# Tuning a helical minibinder against a PIN domain nuclease

The site on this PIN domain nuclease, from the TACK group, poses a mixed chemical problem. Oily phenylalanine and leucine side chains lie among acids, amides and arginines, so a binder has to cover the greasy parts without burying a polar group that has no partner.

Target sequence: MPRQQRAVIDTNILIFDTFEDTENHAEASSLLNSLTEWIIPSLVIHEYIWALRGLGLGFREAREKTLEYLLDAKTTLVQVKLEDILHSLRRSTNFQDYNDLVILSTAQRTVKVLATYDQELRRRALSVGMQVLP

Starting binder, 64 residues long: DPERERNLREGQQQFRRKFQRQRQSARRAYEEEGLPEEEFQDWMRQINRLDRQFDRLFDRRLAQ

In silico complex, binder last:
């Protein structure tokens, strides 16, 4: 239901929203605009700012972009809990899986709606009965 | 700036490796776990689409 739609936001949603010259930009931006709340795990903020460095931004610009999301009225920052870490360590087989499974656990214990373009994470979320956007 | 260029090249390789691992997972699901061929091909198309988007994003940043 679009009226009260809240979702946990994965890093790639923020990346495509940030970089307007990507094919997914318009869709990512429209999705974020349609949500009433952006539930952002603290791990996603860490991934985002490091991804910006990896995309060649200097720290001042990366700080500015990151603060724009953190200070947005829709943003609810959710701290990673021990249960998220344990969930991930018990199931992951590599470092990429670790972060994804922390994000998945956060979504499972909050709103059970996850916004991501990552296909492996999408399949994991669907397999446990979550809604995945877009 | 040499640090910026290094970061971009490392980031691009990290994403390439990520998508390679996801292709391997999709193949395993198809070959070993009974994923239907149509679902496997769709999964592969989506991985490839994302791979291209990130690869081009890194290329454009490197060209700046």
């Amino acid at each position: 239901m679009p009226r009260q739609q809240r979702a946990v936001i994965d890093t790639n949603i923020l990346i495509f929203d940030t970089f307007e010259d990507t094919e997914n930009h318009a869709e990512a931006s429209s999705l974020l605009n349609s949500l009433t709340e952006w539930i952002i795990p603290s791990l996603v903020i860490h991934e985002y700012i490091w991804a910006l460095r990896g995309l060649g931004l200097g720290f001042r610009e990366a700080r500015e972009k990151t603060l724009e999301y953190l200070l947005d009225a829709k943003t609810t920052l959710v701290q990673v809990k021990l249960e998220d870490i344990l969930h991930s360590l018990r199931r992951s087989t590599n470092f990429q899986d670790y972060n994804d499974l922390v994000i998945l656990s956060t979504a499972q214990r909050t709103v059970k709606v996850l916004a991501t373009y990552d296909q492996e994470l999408r399949r994991r979320a669907l397999s446990v009965g979550m809604q995945v956007l877009p | 700036d040499p640090e910026r260029e290094r970061n971009l090249r490392e980031g691009q390789q990290q994403f390439r490796r990520k998508f390679q691992r996801q292709r391997q997972s999709a193949r395993r699901a198809y070959e070993e776990e009974g994923l239907p061929e149509e679902e496997f091909q769709d999964w592969m198309r989506q991985i490839n689409r994302l791979d291209r988007q990130f690869d081009r994003l890194f290329d454009r940043r490197l060209a700046q």

The structures and binding effects described here all come from computer prediction, not from experiment.

The binder starts with two helices against the target. Helix 1 runs past the target's R53, G56, D118 and E120, while helix 2 covers its F16, F19 and L55 and reaches its D21 and R123. Substitutions always refer to the binder, and each variant is built on the running best and compared with it.

## W43E + F54M

Should W43E + F54M be a priority to make?

Result: Yes, predicted binding rises, and this becomes the running best. On helix 2, W43 lies against the target's Q119 and R123; glutamate keeps the Q119 contact and forms a salt bridge with R123. M54, like the phenylalanine before it, touches the target's F16. The charge pair is a plausible cause, though neither substitution is tested alone.

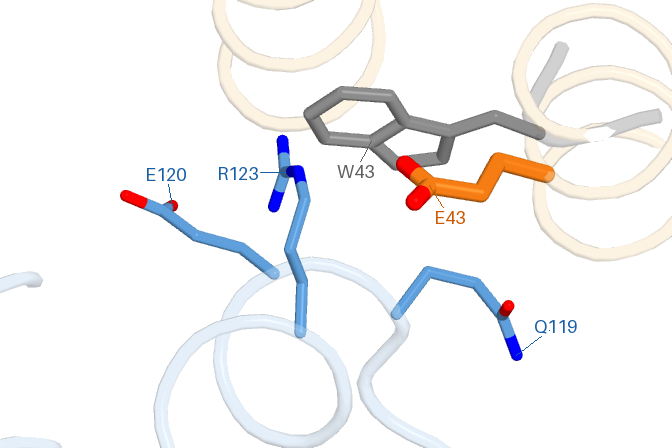
W43E beside the target's Q119, E120 and R123, with the old side chain gray, the new one orange and target residues blue. Throughout, dashed lines are the polar contacts of just the one model drawn; the description keeps to bonds found in a majority of the models.

## L35E + R60N

Does L35E + R60N make the binder stickier?

Result: No, it is predicted to be far less sticky. Loop position 35 only grazes the target's R123 either way. Near the end of helix 2, R60 forms a salt bridge with the target's D21 and hydrogen-bonds to its backbone. Neutral asparagine still hydrogen-bonds to D21, but losing the charge pair probably hurts.

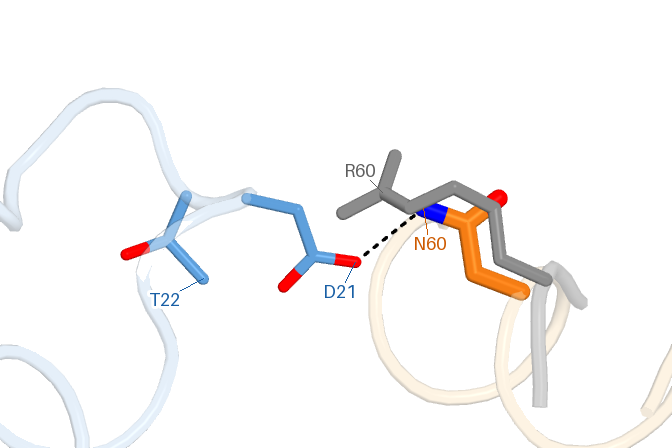
R60N near the target's D21 and T22.

## R21W + R61D

What would you anticipate from R21W + R61D?

Result: A steep predicted decline, with no reliable bound structure. In the running best, R21 on helix 1 hydrogen-bonds to the target's Q96. R61 on helix 2 lies across the target's F19 and L55 and hydrogen-bonds to the L55 backbone. Short, negative aspartate seems ill suited to either job.

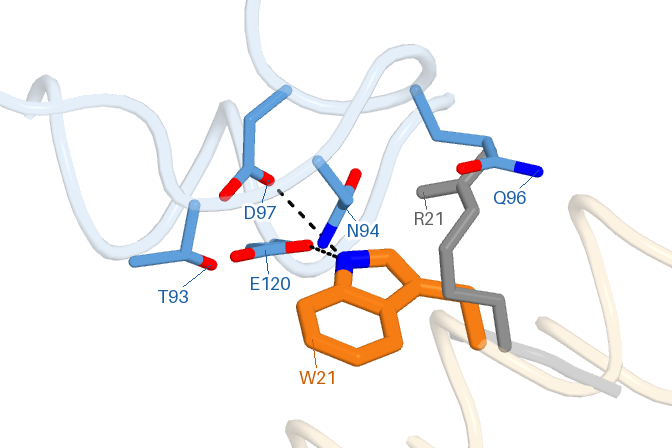
R21W near the target's N94, Q96 and E120.

## A26Y + I47W

Is A26Y + I47W better, worse or equivalent?

Result: Much worse in the prediction, which cannot place the binder with confidence. A26 on helix 1 skims the target's R123, and I47 on helix 2 rests against its Q119. The larger rings may simply not fit.

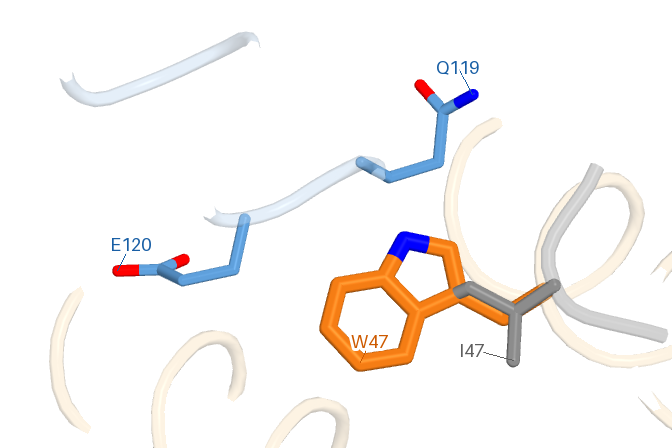
I47W beside the target's Q119 and E120.

## E43F + F58M

True or false: E43F + F58M binds less well than the running best.

Result: True, and by a wide predicted margin. Phenylalanine at 43 touches the target's R123 but cannot form the salt bridge, a likely cost. M58 keeps the helix 2 contact with the target's L55, although the binder's R61 loses its nonpolar contact there.

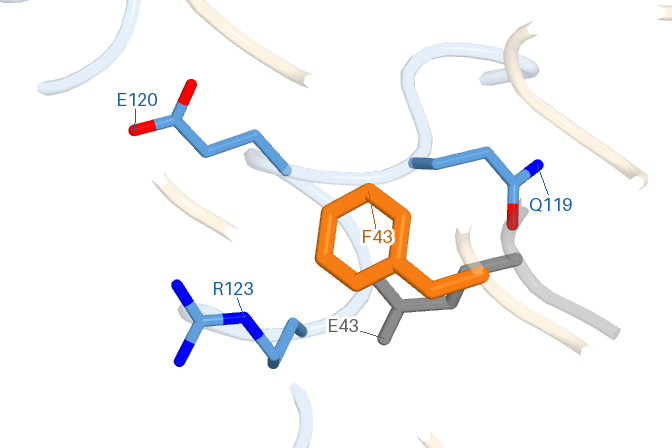
E43F beside the target's Q119, E120 and R123.

## R21V + R60H

Does R21V + R60H deserve priority?

Result: No, predicted binding falls. Valine gives up the hydrogen bond to the target's Q96 and only brushes its N94. Histidine, shorter than arginine and mostly neutral, hydrogen-bonds to the target's D21 without a salt bridge. Either loss could matter.

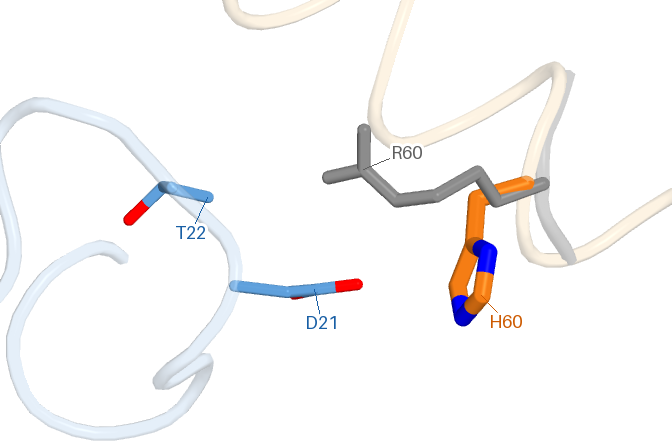
R60H near the target's D21 and T22.

## E43F + L50Q

Is the binder stickier with E43F + L50Q?

Result: No, it is modelled as much less sticky. F43 lies against the target's Q119 and R123 without a charge pair, though the binder's E33 now bridges to R123. Midway along helix 2, L50 touches the target's F16 and Y117; glutamine leaves F16 and adds a hydrogen bond to the Y117 backbone. Both E43F variants fare badly, casting suspicion on that substitution.

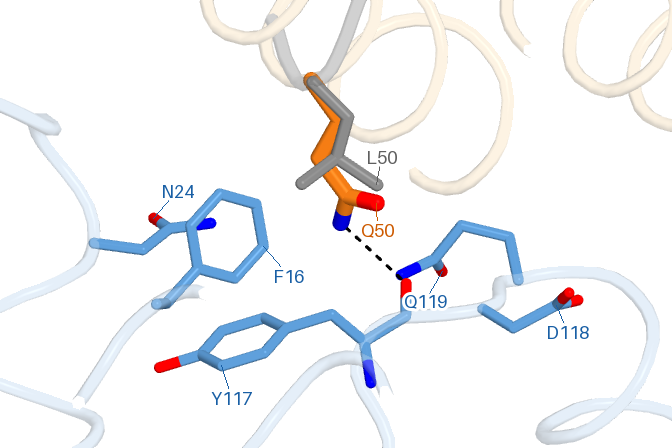
L50Q among the target's F16, N24 and Y117.

## Q22E + L50Q

What outcome would you expect from Q22E + L50Q?

Result: A predicted improvement, so both substitutions join the running best. Q50 again hydrogen-bonds to the target's Y117 backbone, which leucine's side chain cannot do. The binder's M54 also gains contact with the target's I15, and its L35 with R123.

On helix 1, E22 trades a hydrogen bond to the target's D118 for a close approach of like charges, which does not explain a gain. Q50 may be the helpful partner, with E43F to blame in the previous variant, but nothing isolates it.

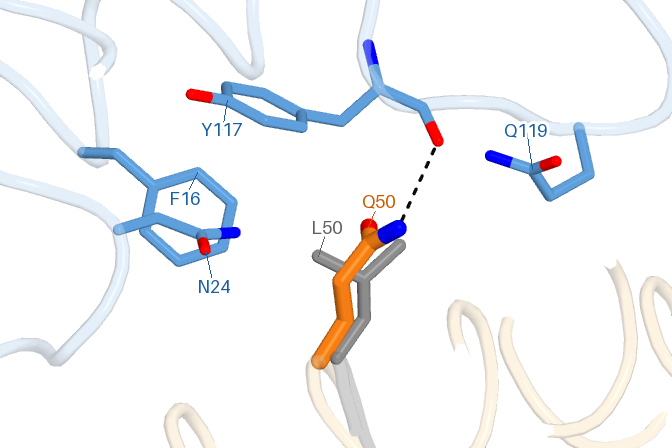
L50Q beside the target's F16, Y117 and Q119.

## E43R + R61L

Evaluate E43R + R61L: better, worse or equivalent?

Result: A far worse predicted binder, with no trustworthy placement. Arginine at 43 would set a positive charge against the target's R123. Leucine at 61 might suit the target's oily F19, but its side chain cannot hydrogen-bond to the L55 backbone.

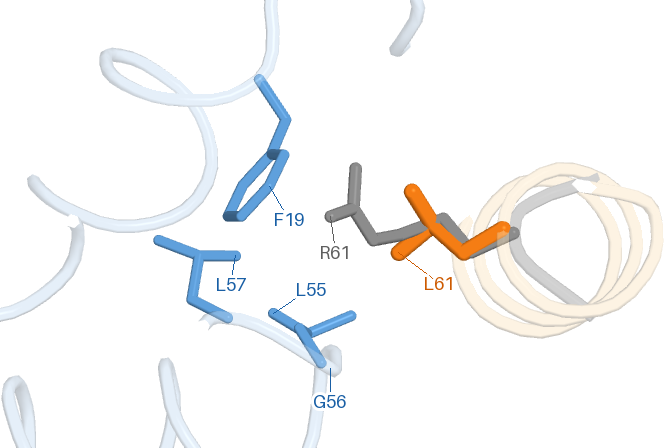
R61L, overlaid on the earlier design's pose, near the target's F19 and L55.

## R4N + R21L

True or false: R4N + R21L weakens binding.

Result: True, it is predicted to bind less well. Early in helix 1, N4 keeps the contact with the target's G56. L21 settles against the target's Q96, which R21 by now only grazes, while the binder's L57 loses the target's T22. The contacts offer no clear explanation.

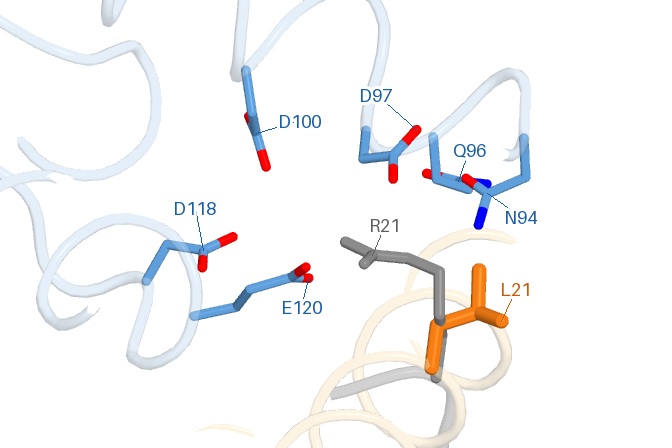
R21L near the target's Q96, D97 and E120.

## A26D + Q53N

Should A26D + Q53N go on the shortlist?

Result: No, predicted binding drops sharply and the complex becomes uncertain. Q53 on helix 2 touches the target's F16 and hydrogen-bonds to its N24 and to the backbone of E23 and N24. Asparagine has the same amide but is one carbon shorter, perhaps too short. What D26 does near the target's R123 is unknown.

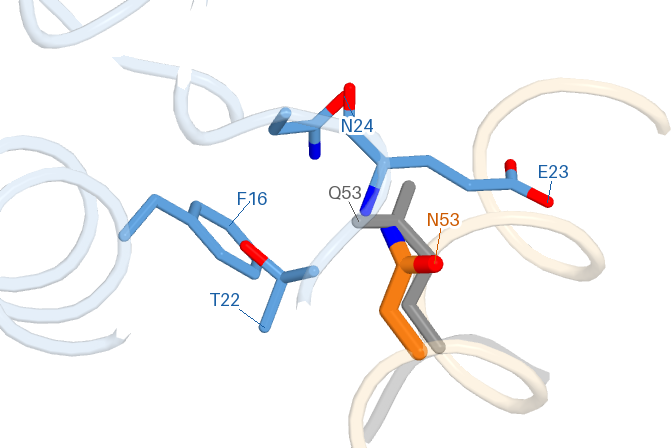
Q53N among the target's F16, E23 and N24.

## Q53H + L57H

Does Q53H + L57H give a stickier binder?

Result: No, a far less sticky one is predicted. H53 hydrogen-bonds to the target's E23 but loses F16 and N24. Along the same helix, L57 nestles among the target's F19, T22 and L55; histidine keeps only F19 of these and hydrogen-bonds to D21. Polar rings seem a poor match for both spots.

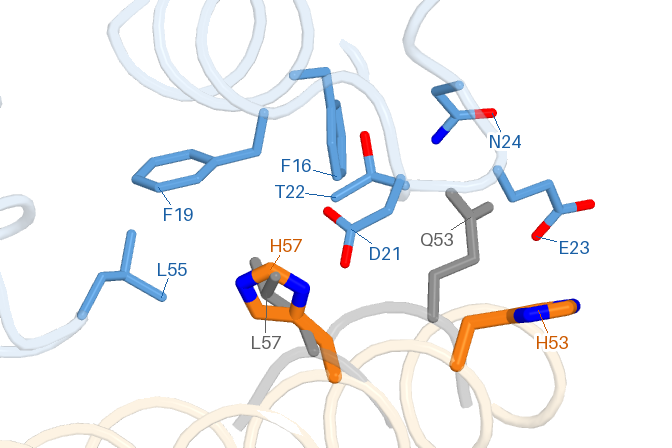
Q53H and L57H near the target's F16, F19, E23 and L55.

## R60Y + R61V

If you tried R60Y + R61V, what would you anticipate?

Result: A large computed decline, without a dependable bound arrangement. Tyrosine cannot form a salt bridge with the target's D21, and valine's side chain cannot hydrogen-bond to its L55 backbone. This end of helix 2 probably loses its anchoring.

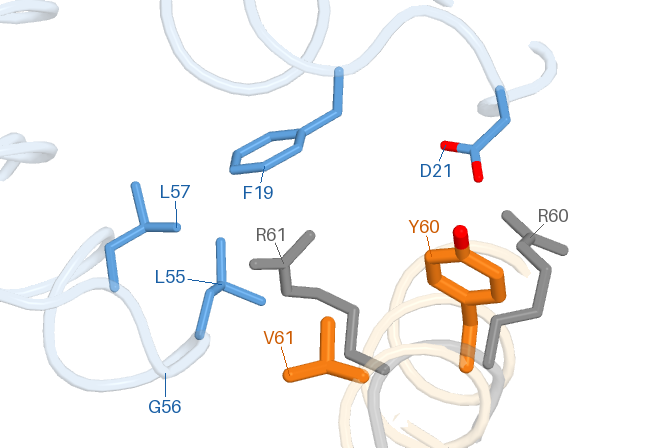
R60Y and R61V near the target's F19, D21 and L55.

## R21Y + A26N

Is R21Y + A26N a better, worse or equivalent binder?

Result: Worse, as predicted. Where R21 hardly engages, tyrosine hydrogen-bonds to the target's N94, D97 and E120. N26 stays marginal to the target's R123, and the binder's S25 loses its close fit against E120. The contacts do not account for the decline, a reminder that new hydrogen bonds must repay the cost of displacing water.

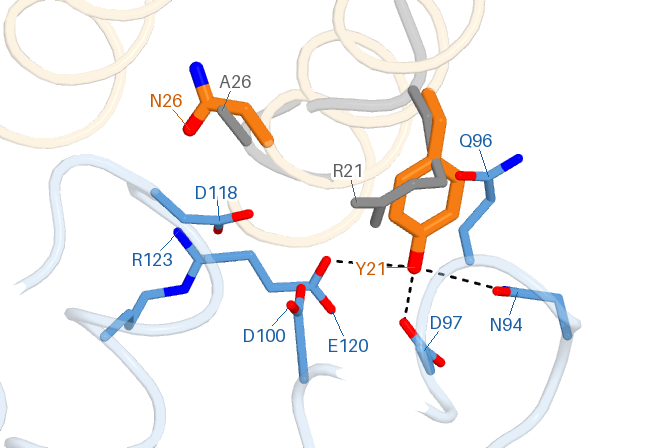
R21Y and A26N near the target's N94, D97, E120 and R123.

## Q46G + L57I

True or false: Q46G + L57I falls short of the running best.

Result: True, predicted binding is much weaker. Glycine drops the contact with the target's Q119 and may loosen helix 2. Isoleucine at 57 keeps the target's T22 but loses F19 and L55. It is as oily as leucine, so shape may matter here.

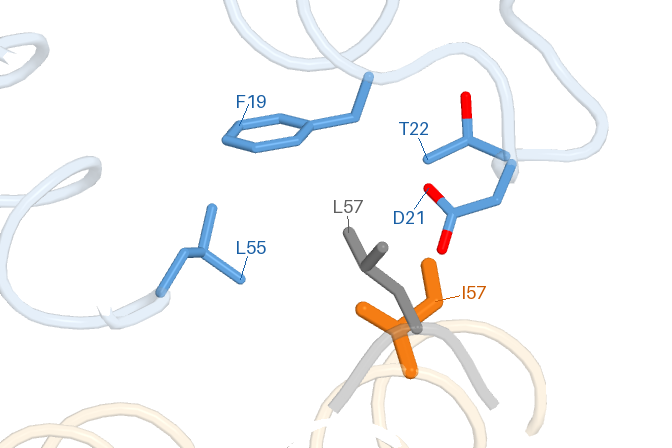
L57I among the target's F19, T22 and L55.

## R21Q + E22I

Is R21Q + E22I worth prioritizing?

Result: No, modelled binding falls a long way. Q21 gains contact with the target's Q96, while I22 removes the like-charge pairing and only skims the target's D118, Q119 and E120. Neither looks harmful, but the binder's M54 loses the target's I15 and its L35 loses R123, hinting at a shifted fit.

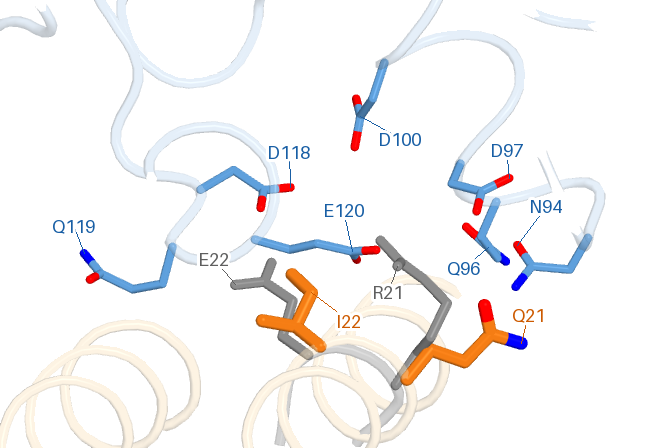
R21Q and E22I near the target's Q96, D118 and E120.

## E43R + R61V

Does E43R + R61V add stickiness?

Result: No, predicted binding is far poorer, and the binder's position is unresolved. R43 would again face the target's positive R123, and valine lacks the reach and hydrogen-bond donors of R61. Either could be responsible.

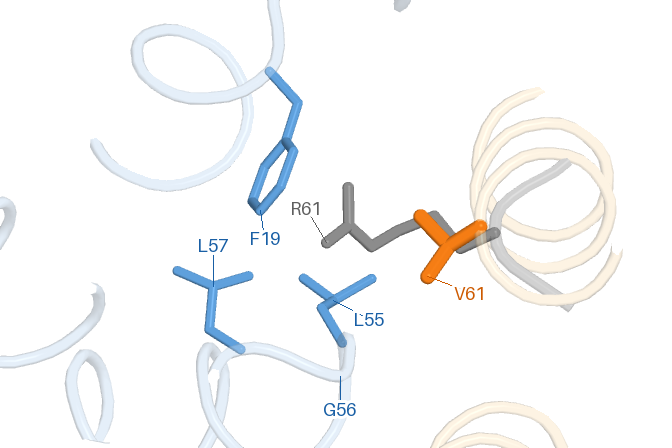
R61V, overlaid on the earlier design's pose, near the target's F19 and L55.

## The overall best: Q22E + W43E + L50Q + F54M

This design is predicted to bind far better than the start, with a confidently modelled interface.

Final sequence: DPERERNLREGQQQFRRKFQRERQSARRAYEEEGLPEEEFQDEMRQINRQDRQMDRLFDRRLAQ

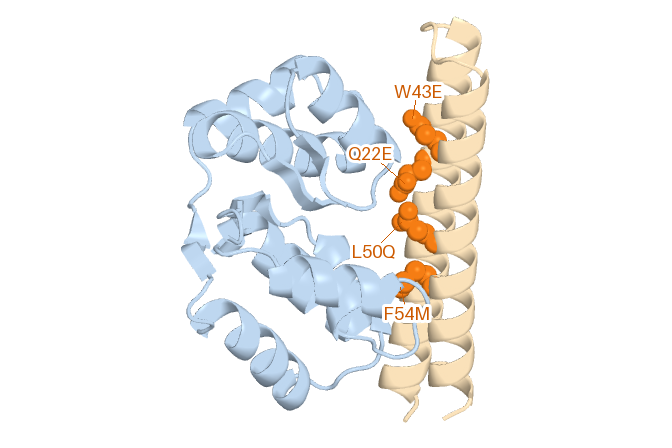
The final complex, with the target pale blue, the binder pale orange and side chains that differ from the start as orange spheres.

## What this target wants

Because substitutions came in pairs, each preference is an inference. The predictions favor an interface carried mainly by helix 2: glutamate at 43 for the target's R123, and glutamines at 50 and 53 for the backbone of its Y117 and its E23–N24 stretch. Nonpolar M54, L57 and F58 cover the target's I15, F16, F19 and L55. Arginines at 60 and 61 engage the target's D21 and L55 backbone.

On helix 1, the predictions favor keeping R21, A26 and E22, although contacts explain these choices poorly. They disfavor phenylalanine or arginine at 43, a shorter amide or ring at 53, histidine or isoleucine at 57, added bulk at 26 and 47 together, glycine at 46, and every tested replacement of R60 or R61.